User: How does an antibody hold a site made largely of loops and helix, where exposed backbone and polar groups lie among small hydrophobic side chains? The target is a Sphingobacteriaceae NAD-dependent epimerase/dehydratase family protein, possibly just one domain.

Target sequence: MRVLVTGSSGRLGAVTVQHLRTHGHDVTGIDLIPAETTDALIDILNKDAVLAVTQNIDAIIHTAAIHGKHYELNYPREAFIDVNIYGTLNLLNACVTNGISKLLYTSTTSIYGDV

Starting Fv: VH: EVQLQESGPSLVKPSQTLSLTCSVTGDSISRGLWSWIRKFPGNKLEYMGYIFGDGITEYHPSLKSRISITRDTSKNQYYLQLNSVTTEDTATYYCASENLDVWGAGTTVTVSS VL: DIVLTQSPATLSVTPGDSVSLSCRASQSVRQVLHWYQQKSHESPRLLIKYNSVRESGIPSRFSGSGSGTDFTLSINSVETEDFGMYFCQQALKFPTTFGGGTKLEIK

A model of the two together, with the target as the first chain:
């Protein structure tokens, strides 16, 4: 199955990518921050990028788009709201446009604050 | 507006280290992704690697053993080091912003004895 | 690495002609393919991102089509400023890779 995983550099996203790959799925990881589990640095607020990367995808696993690594880079609190609302809308619109019938949205425990 | 400019030597001897500087204006290199690309004689482009704003790097696998990309955020500059060069490293070297939408003018480096 | 093969290597045309430049990928890059123009003594210039989105300031005579492994840059009514090198780039998988280029030259 061809699966796109958002938030693929975060804790949950990375484990999800690794698990799906060990089970023979064709996984594309996307995030704003580089990681071994991230194939492309895609901002889900960018509609054109989201439409391009979601062509011929069977399922989207949407993990938290802003996670602890983004906070360590001093992303503003407003970015959390923008990505979690408008980024999710872009993914849903891409599902309609590209004919994707399976979207799983996972909750996150990422906390806005310093350790 | 973002502008990038490469600087460094135009001639390097085989086995030496090639060192280039990219000076960035109009944006802070502490955010985003900053790249090095080279174009060989014959118009072949090769993406060499990047430095992410917080210092995380990733390199083309064929260069990984001899490439280093570093930065100085106080000068708003990032750097390329390529060790143990050969004549096959003769190319025009470009620095470029994230998404490769803004490129420097390029600097031609010849590796010759 | 994903290999991009551009054809033809050279395309000789008269201004006013319409042309198509091909880029073929060794595996699917979906729509995450970009096109660049490079004129003599200049740096590359981004023309089209994500196969079909023109960069700001790019004339409408440039367009991209295709998906997956087969992509085309079309130039309707070539103008004299259009002569130069054209490169495709895939940005789906690291390392990002470029095609070998097509030279568009005056006949």
């Amino acid at each position: 199955m061809r699966v796109l995983v958002t938030g693929s550099s975060g804790r949950l996203g990375a484990v999800t990518v690794q698990h799906l790959r060990t089970h023979g799925h064709d996984v594309t990881g996307i995030d704003l921050i580089p990681a071994e589990t991230t194939d492309a640095l895609i901002d889900i607020l960018n509609k054109d990028a989201v439409l391009a990367v979601t062509q011929n995808i069977d399922a989207i696993i949407h993990t938290a788009a802003i996670h602890g690594k983004h906070y360590e880079l001093n992303y503003p609190r407003e970015a959390f709201i923008d990505v979690n609302i408008y980024g999710t809308l872009n993914l849903l619109n891409a599902c309609v446009t590209n004919g994707i019938s399976k979207l799983l949205y996972t909750s996150t425990t990422s906390i806005y604050g310093d350790v | 507006e973002v502008q990038l400019q490469e600087s460094g030597p135009s001639l390097v001897k085989p086995s030496q280290t090639l060192s280039l500087t990219c000076s960035v204006t109009g944006d802070s290199i502490s955010r985003g992704l900053w790249s090095w690309i080279r174009k060989f004689p014959g118009n072949k482009l090769e993406y060499m690697g990047y430095i992410f704003g917080d210092g995380i790097t990733e390199y083309h696998p064929s260069l990984k053993s001899r490439i280093s990309i570093t930065r100085d955020t106080s000068k708003n500059q990032y750097y390329l080091q390529l060790n143990s060069v050969t004549t096959e490293d003769t190319a025009t070297y470009y620095c470029a912003s994230e998404n490769l939408d803004v490129w420097g003018a390029g600097t031609t480096v010849t590796v010759s004895s | 690495d994903i290999v991009l093969t551009q054809s033809p290597a050279t395309l000789s045309v008269t201004p006013g002609d319409s042309v198509s430049l091909s880029c073929r990928a060794s595996q699917s890059v979906r729509q995450v393919l970009h096109w660049y123009q490079q004129k003599s003594h200049e740096s590359p210039r981004l023309l089209i991102k994500y196969n079909s989105v023109r960069e700001s300031g790019i004339p409408s005579r440039f367009s991209g089509s295709g998906s997956g492994t087969d992509f085309t840059l079309s130039i309707n009514s070539v103008e004299t400023e259009d002569f130069g090198m054209y490169f495709c780039q895939q940005a789906l998988k690291f390392p990002t890779t470029f095609g070998g280029g097509t030279k568009l030259e005056i006949k």

Advisor: It has to cover the hydrophobic patches while giving buried polar groups hydrogen-bond partners. Every structure and verdict here comes from computation, not measurement. Numbering is sequential along each chain, and each mutant is built on and compared with the running best, initially the starting Fv.

User: Should heavy I56L + light R30W go into affinity maturation?

Advisor: No; it is predicted to undermine binding severely. Light R30, in CDR-L1, hydrogen-bonds to target T28 and the Q55 backbone, while heavy I56 only grazes target P34. The mutant has no reliable placement. Losing arginine's bonds is a plausible cause, though the mutations aren't separated.

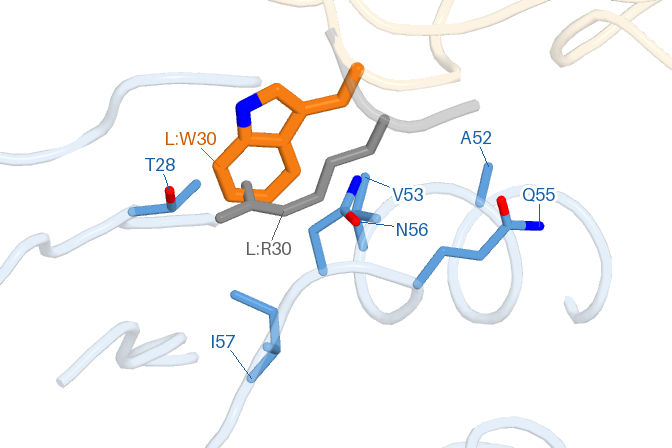
Light R30W near target T28, V53 and Q55, with the old side chain gray, the new orange and the target blue. These views use one predicted model apiece and draw its polar contacts as dashes; the text counts only contacts that most of the models share.

User: Judge heavy Y50H + light Y50F: does binding drop?

Advisor: Yes, predicted binding drops steeply. Heavy Y50 rests on target P34, and light Y50 lies along helix residues D48, A49 and A52. Both replacements keep a ring, yet no trustworthy complex emerges, so the contacts can't say which is responsible.

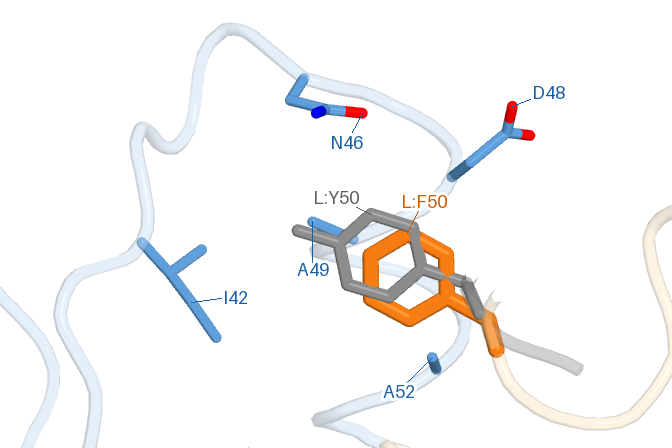
Light Y50F beside target D48, A49 and A52.

User: If light R30V were made, would it lose grip?

Advisor: Yes, its modelled grip loosens drastically, leaving the binding position uncertain. This mutation stands alone, so light position 30 matters. Valine's side chain cannot donate the hydrogen bonds arginine makes to target T28 and Q55, which probably explains the loss.

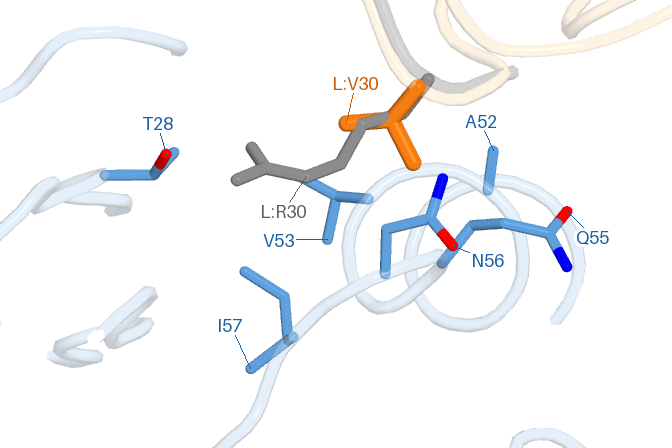
Light R30V near target T28, Q55 and I57.

User: So if I introduce light Q31Y + V32L + K93F, does binding go down?

Advisor: Yes, sharply in the prediction. Light Q31 bonds backbone to backbone with target A52, light V32 nestles against A52 and V53, and light K93 brushes D39. No credible arrangement is found for the mutant. Larger side chains may crowd the helix, but none is tested alone.

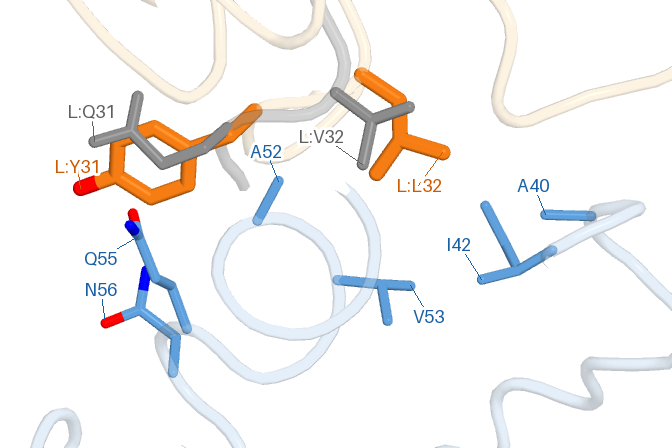
Light Q31Y + V32L by target A52, V53 and Q55.

User: Is binding preserved in heavy Y50F + heavy D54R + light Y50W?

Advisor: No, predicted binding is reduced. Heavy F50 still meets target P34, heavy R54 skims E72 as well as the L73 that aspartate brushed, and light W50 adds I42 to tyrosine's helix contacts. These contacts don't explain the decline: touching more is not necessarily better.

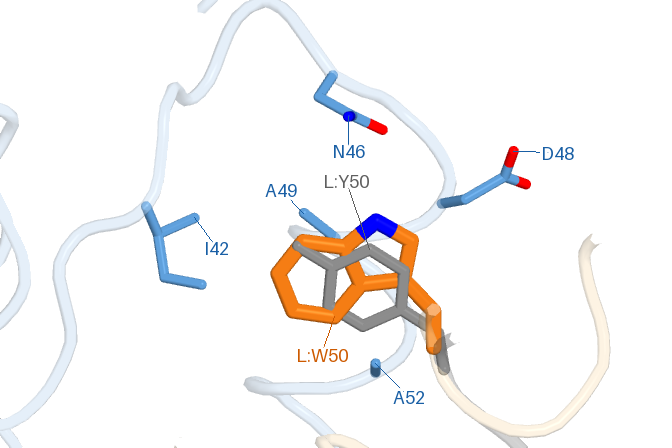
Light Y50W among target I42, D48, A49 and A52.

User: Should heavy E58R go into the maturation round?

Advisor: Yes; it is predicted to boost binding and becomes the running best. The CDR-H2 glutamate has no stable partner, whereas arginine hydrogen-bonds to the target T38 backbone. A long, positive donor plausibly suits this acidic loop. The gain comes despite light K93 now lying near the like-charged target R21.

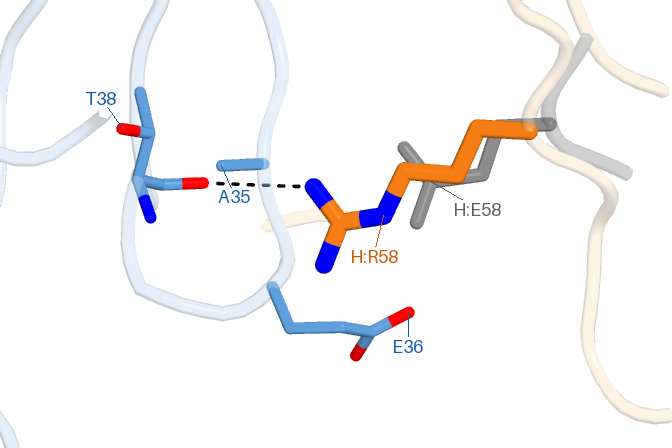
Heavy E58R beside target A35, E36 and T38.

User: Judge heavy L33K: does binding drop?

Advisor: Yes, computed binding falls. Heavy L33, in CDR-H1, sits against target L41, which lysine hardly reaches. Giving up that hydrophobic contact is the likely cost.

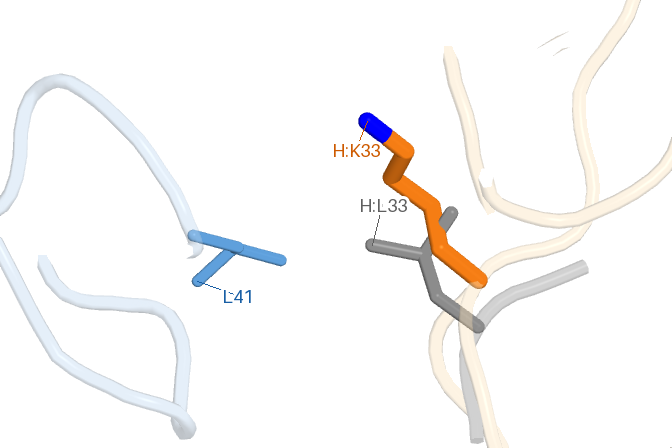
Heavy L33K next to target L41.

User: Would heavy Y50V + heavy F52L + light R30W lose grip?

Advisor: Yes, its predicted grip is far weaker, with no dependable docking. The heavy mutations remove the rings covering target I33 and P34. The light mutation removes an arginine now bonding to T28 and the V53 and Q55 backbones. Either loss could be responsible.

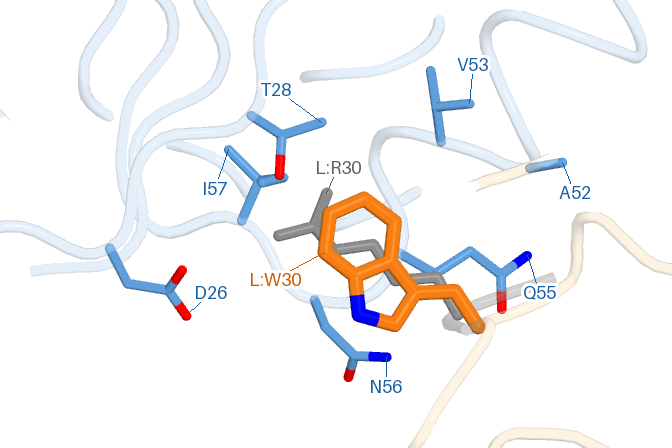
Light R30W near target T28, V53 and Q55.

User: If I introduce light R30N + Q31G + A91G, does binding go down?

Advisor: No, it is predicted to go up, and this becomes the running best. Light N30 gives up target T28 and I57 but keeps the bonds to the V53 and Q55 backbones, so a short amide apparently suffices. Light G31 retains the A52 backbone bond and adds one to Q55, while light G91, like alanine, just grazes A40.

Elsewhere, light S28 bonds to target N56, light L92 meets T28, and heavy F52 reaches L41. Smaller residues may allow a closer fit, though the credit belongs to the set.

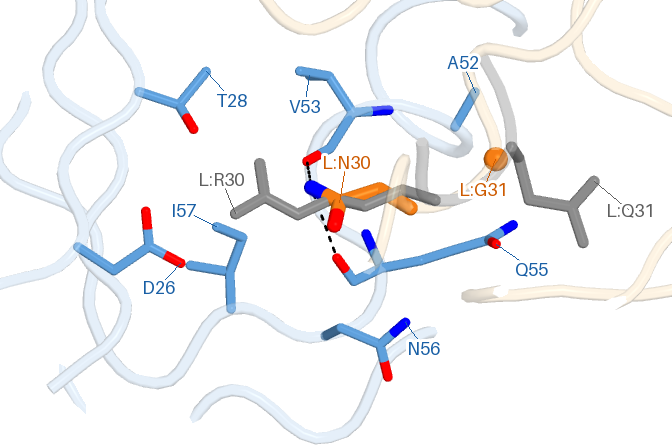
Light R30N + Q31G by target A52, V53, Q55 and N56.

User: Is binding preserved in heavy Y50Q + heavy F52G + light L92F?

Advisor: No, it is expected to weaken. Heavy Q50 leaves target P34, and heavy G52 abandons I33, P34 and L41. Light F92 adds V53 to its T28 contact, but light N30 stops leaning on V53 and heavy I56 slips off P34. Uncovering the hydrophobic patch probably outweighs the addition.

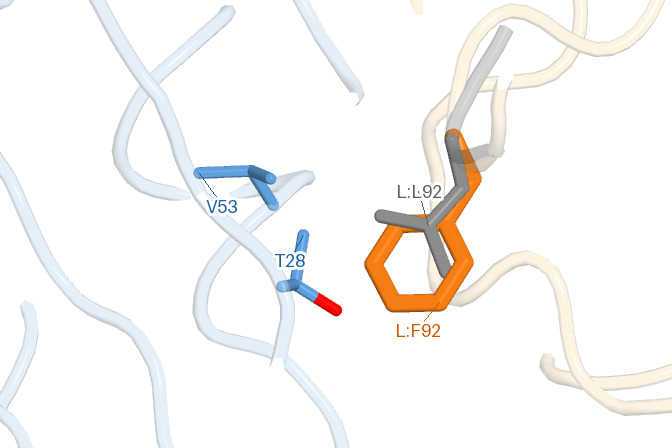
Light L92F near target T28 and V53.

User: Should heavy R58H + light N30L go into maturation?

Advisor: No; it is predicted to undermine binding. Heavy H58 loses the target T38 bond, and light L30 touches V53 but cannot reproduce asparagine's backbone bonds. The light S28 bond to N56 also goes, as do the heavy F52 contact with L41 and heavy I56 contact with P34. A new salt bridge from light K93 to target D39 evidently doesn't compensate.

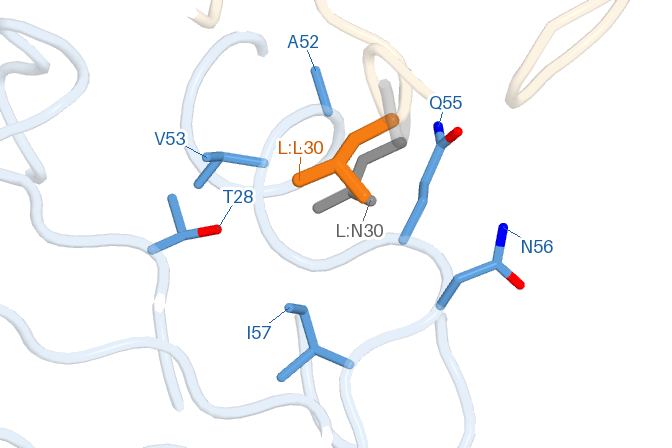
Light N30L beside target V53 and Q55.

User: Judge heavy I56Y + light F94Q: does binding drop?

Advisor: No, predicted binding climbs, making this the running best. Heavy Y56 keeps isoleucine's contact with target P34, extends over A35, and hydrogen-bonds to E36, including its backbone. In CDR-L3, light Q94 lies against target D39 and bonds to its backbone, where phenylalanine made only glancing contact. Both add hydrogen bonding along a polar loop, so either or both may help.

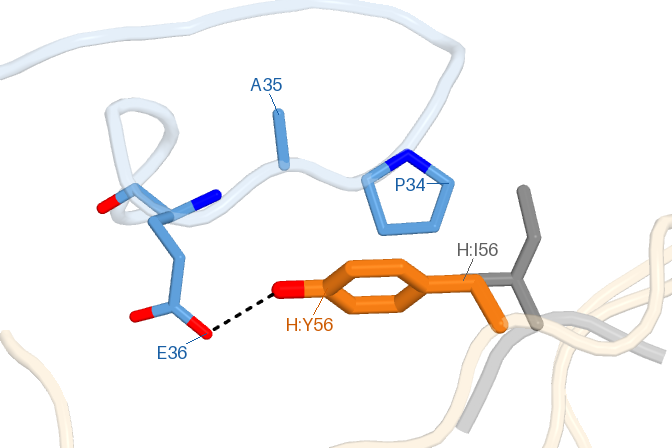
Heavy I56Y alongside target P34, A35 and E36.

User: If heavy L33I + light V32P were made, would it lose grip?

Advisor: Yes, its modelled grip loosens greatly. Heavy I33 still meets target L41, but light P32 loses valine's V53 contact and scarcely reaches A52. Light N30 loses its hold on V53 and light G31 its bond to Q55, although light N51 gains one there. Proline, rigid and lacking a backbone NH, is the likelier culprit, perhaps distorting CDR-L1.

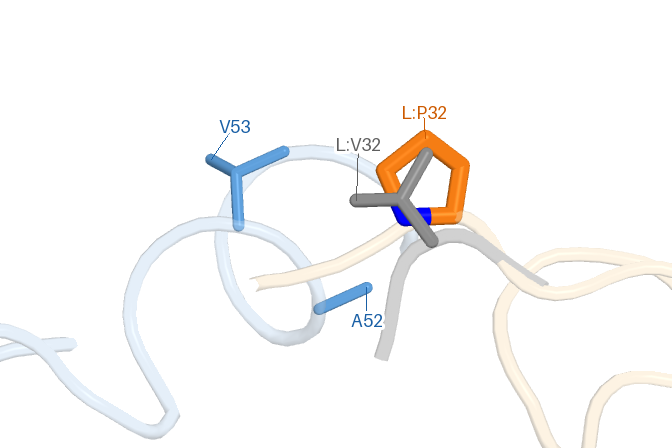
Light V32P by target A52 and V53.

User: So with heavy F52W + light Y50R, does binding go down?

Advisor: Yes, predicted binding plunges, and no convincing complex forms. Heavy F52 fits against target I33, P34 and L41, where tryptophan may be too large. Arginine might seem suited to target D48, but it replaces the light Y50 ring covering A49 and A52. The blame can't be divided.

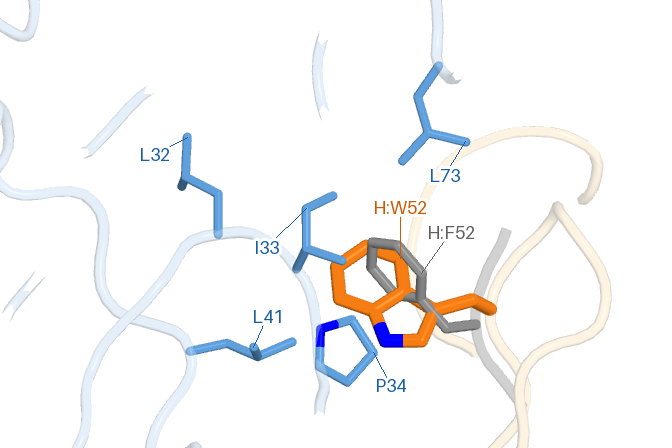
Heavy F52W, laid onto the earlier design's pose, near target I33, P34 and L41.

User: Is binding preserved in heavy L33R?

Advisor: Yes, it is essentially preserved in the prediction, and the running best stays. Arginine keeps leucine's contact with target L41, which lysine largely lost. That suggests maintaining the contact matters more here than avoiding charge.

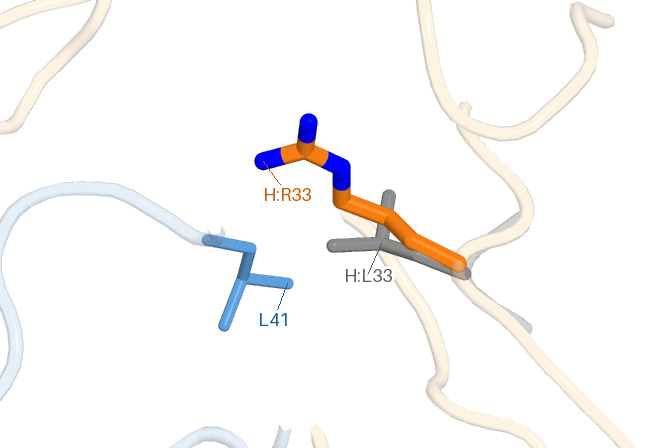
Heavy L33R next to target L41.

User: Which design comes out best overall?

Advisor: The one carrying heavy I56Y + E58R and light R30N + Q31G + A91G + F94Q, predicted to bind far better than the start, with a confidently modelled interface.

Final Fv: VH: EVQLQESGPSLVKPSQTLSLTCSVTGDSISRGLWSWIRKFPGNKLEYMGYIFGDGYTRYHPSLKSRISITRDTSKNQYYLQLNSVTTEDTATYYCASENLDVWGAGTTVTVSS VL: DIVLTQSPATLSVTPGDSVSLSCRASQSVNGVLHWYQQKSHESPRLLIKYNSVRESGIPSRFSGSGSGTDFTLSINSVETEDFGMYFCQQGLKQPTTFGGGTKLEIK

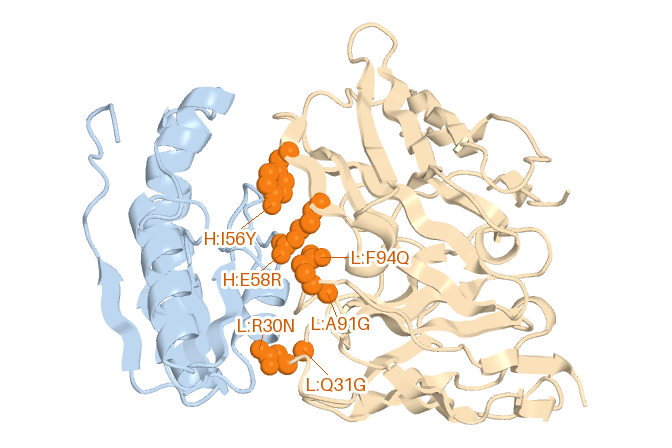
The whole final complex, target pale blue and binder pale orange, with side chains that differ from the start as orange spheres.

User: What does this target want from a binder?

Advisor: The predictions favor hydrophobic cover bordered by hydrogen bonds. Heavy Y50 and F52 supply rings for the patch at target I33, P34 and L41, with leucine or arginine at heavy 33 meeting L41. Light V32 and Y50 cover the helix around target A52.

The acidic loop suits hydrogen-bond donors: heavy Y56, light Q94 and heavy R58, which in the final model bonds to the target A35 and T38 backbones and forms a salt bridge with E36. Light K93 pairs with target D26 and bonds to V27 and T28, though it remains near R21. Light 30 favors a donor such as asparagine for the target V53 and Q55 backbones, with glycine beside it at light 31.

The predictions argue against valine at light 30 and lysine at heavy 33. Less certainly, since these come only in combinations, they disfavor other hydrophobic residues at light 30, bulk at light 31 and 32, proline at light 32, and replacing heavy Y50, heavy F52 or light Y50.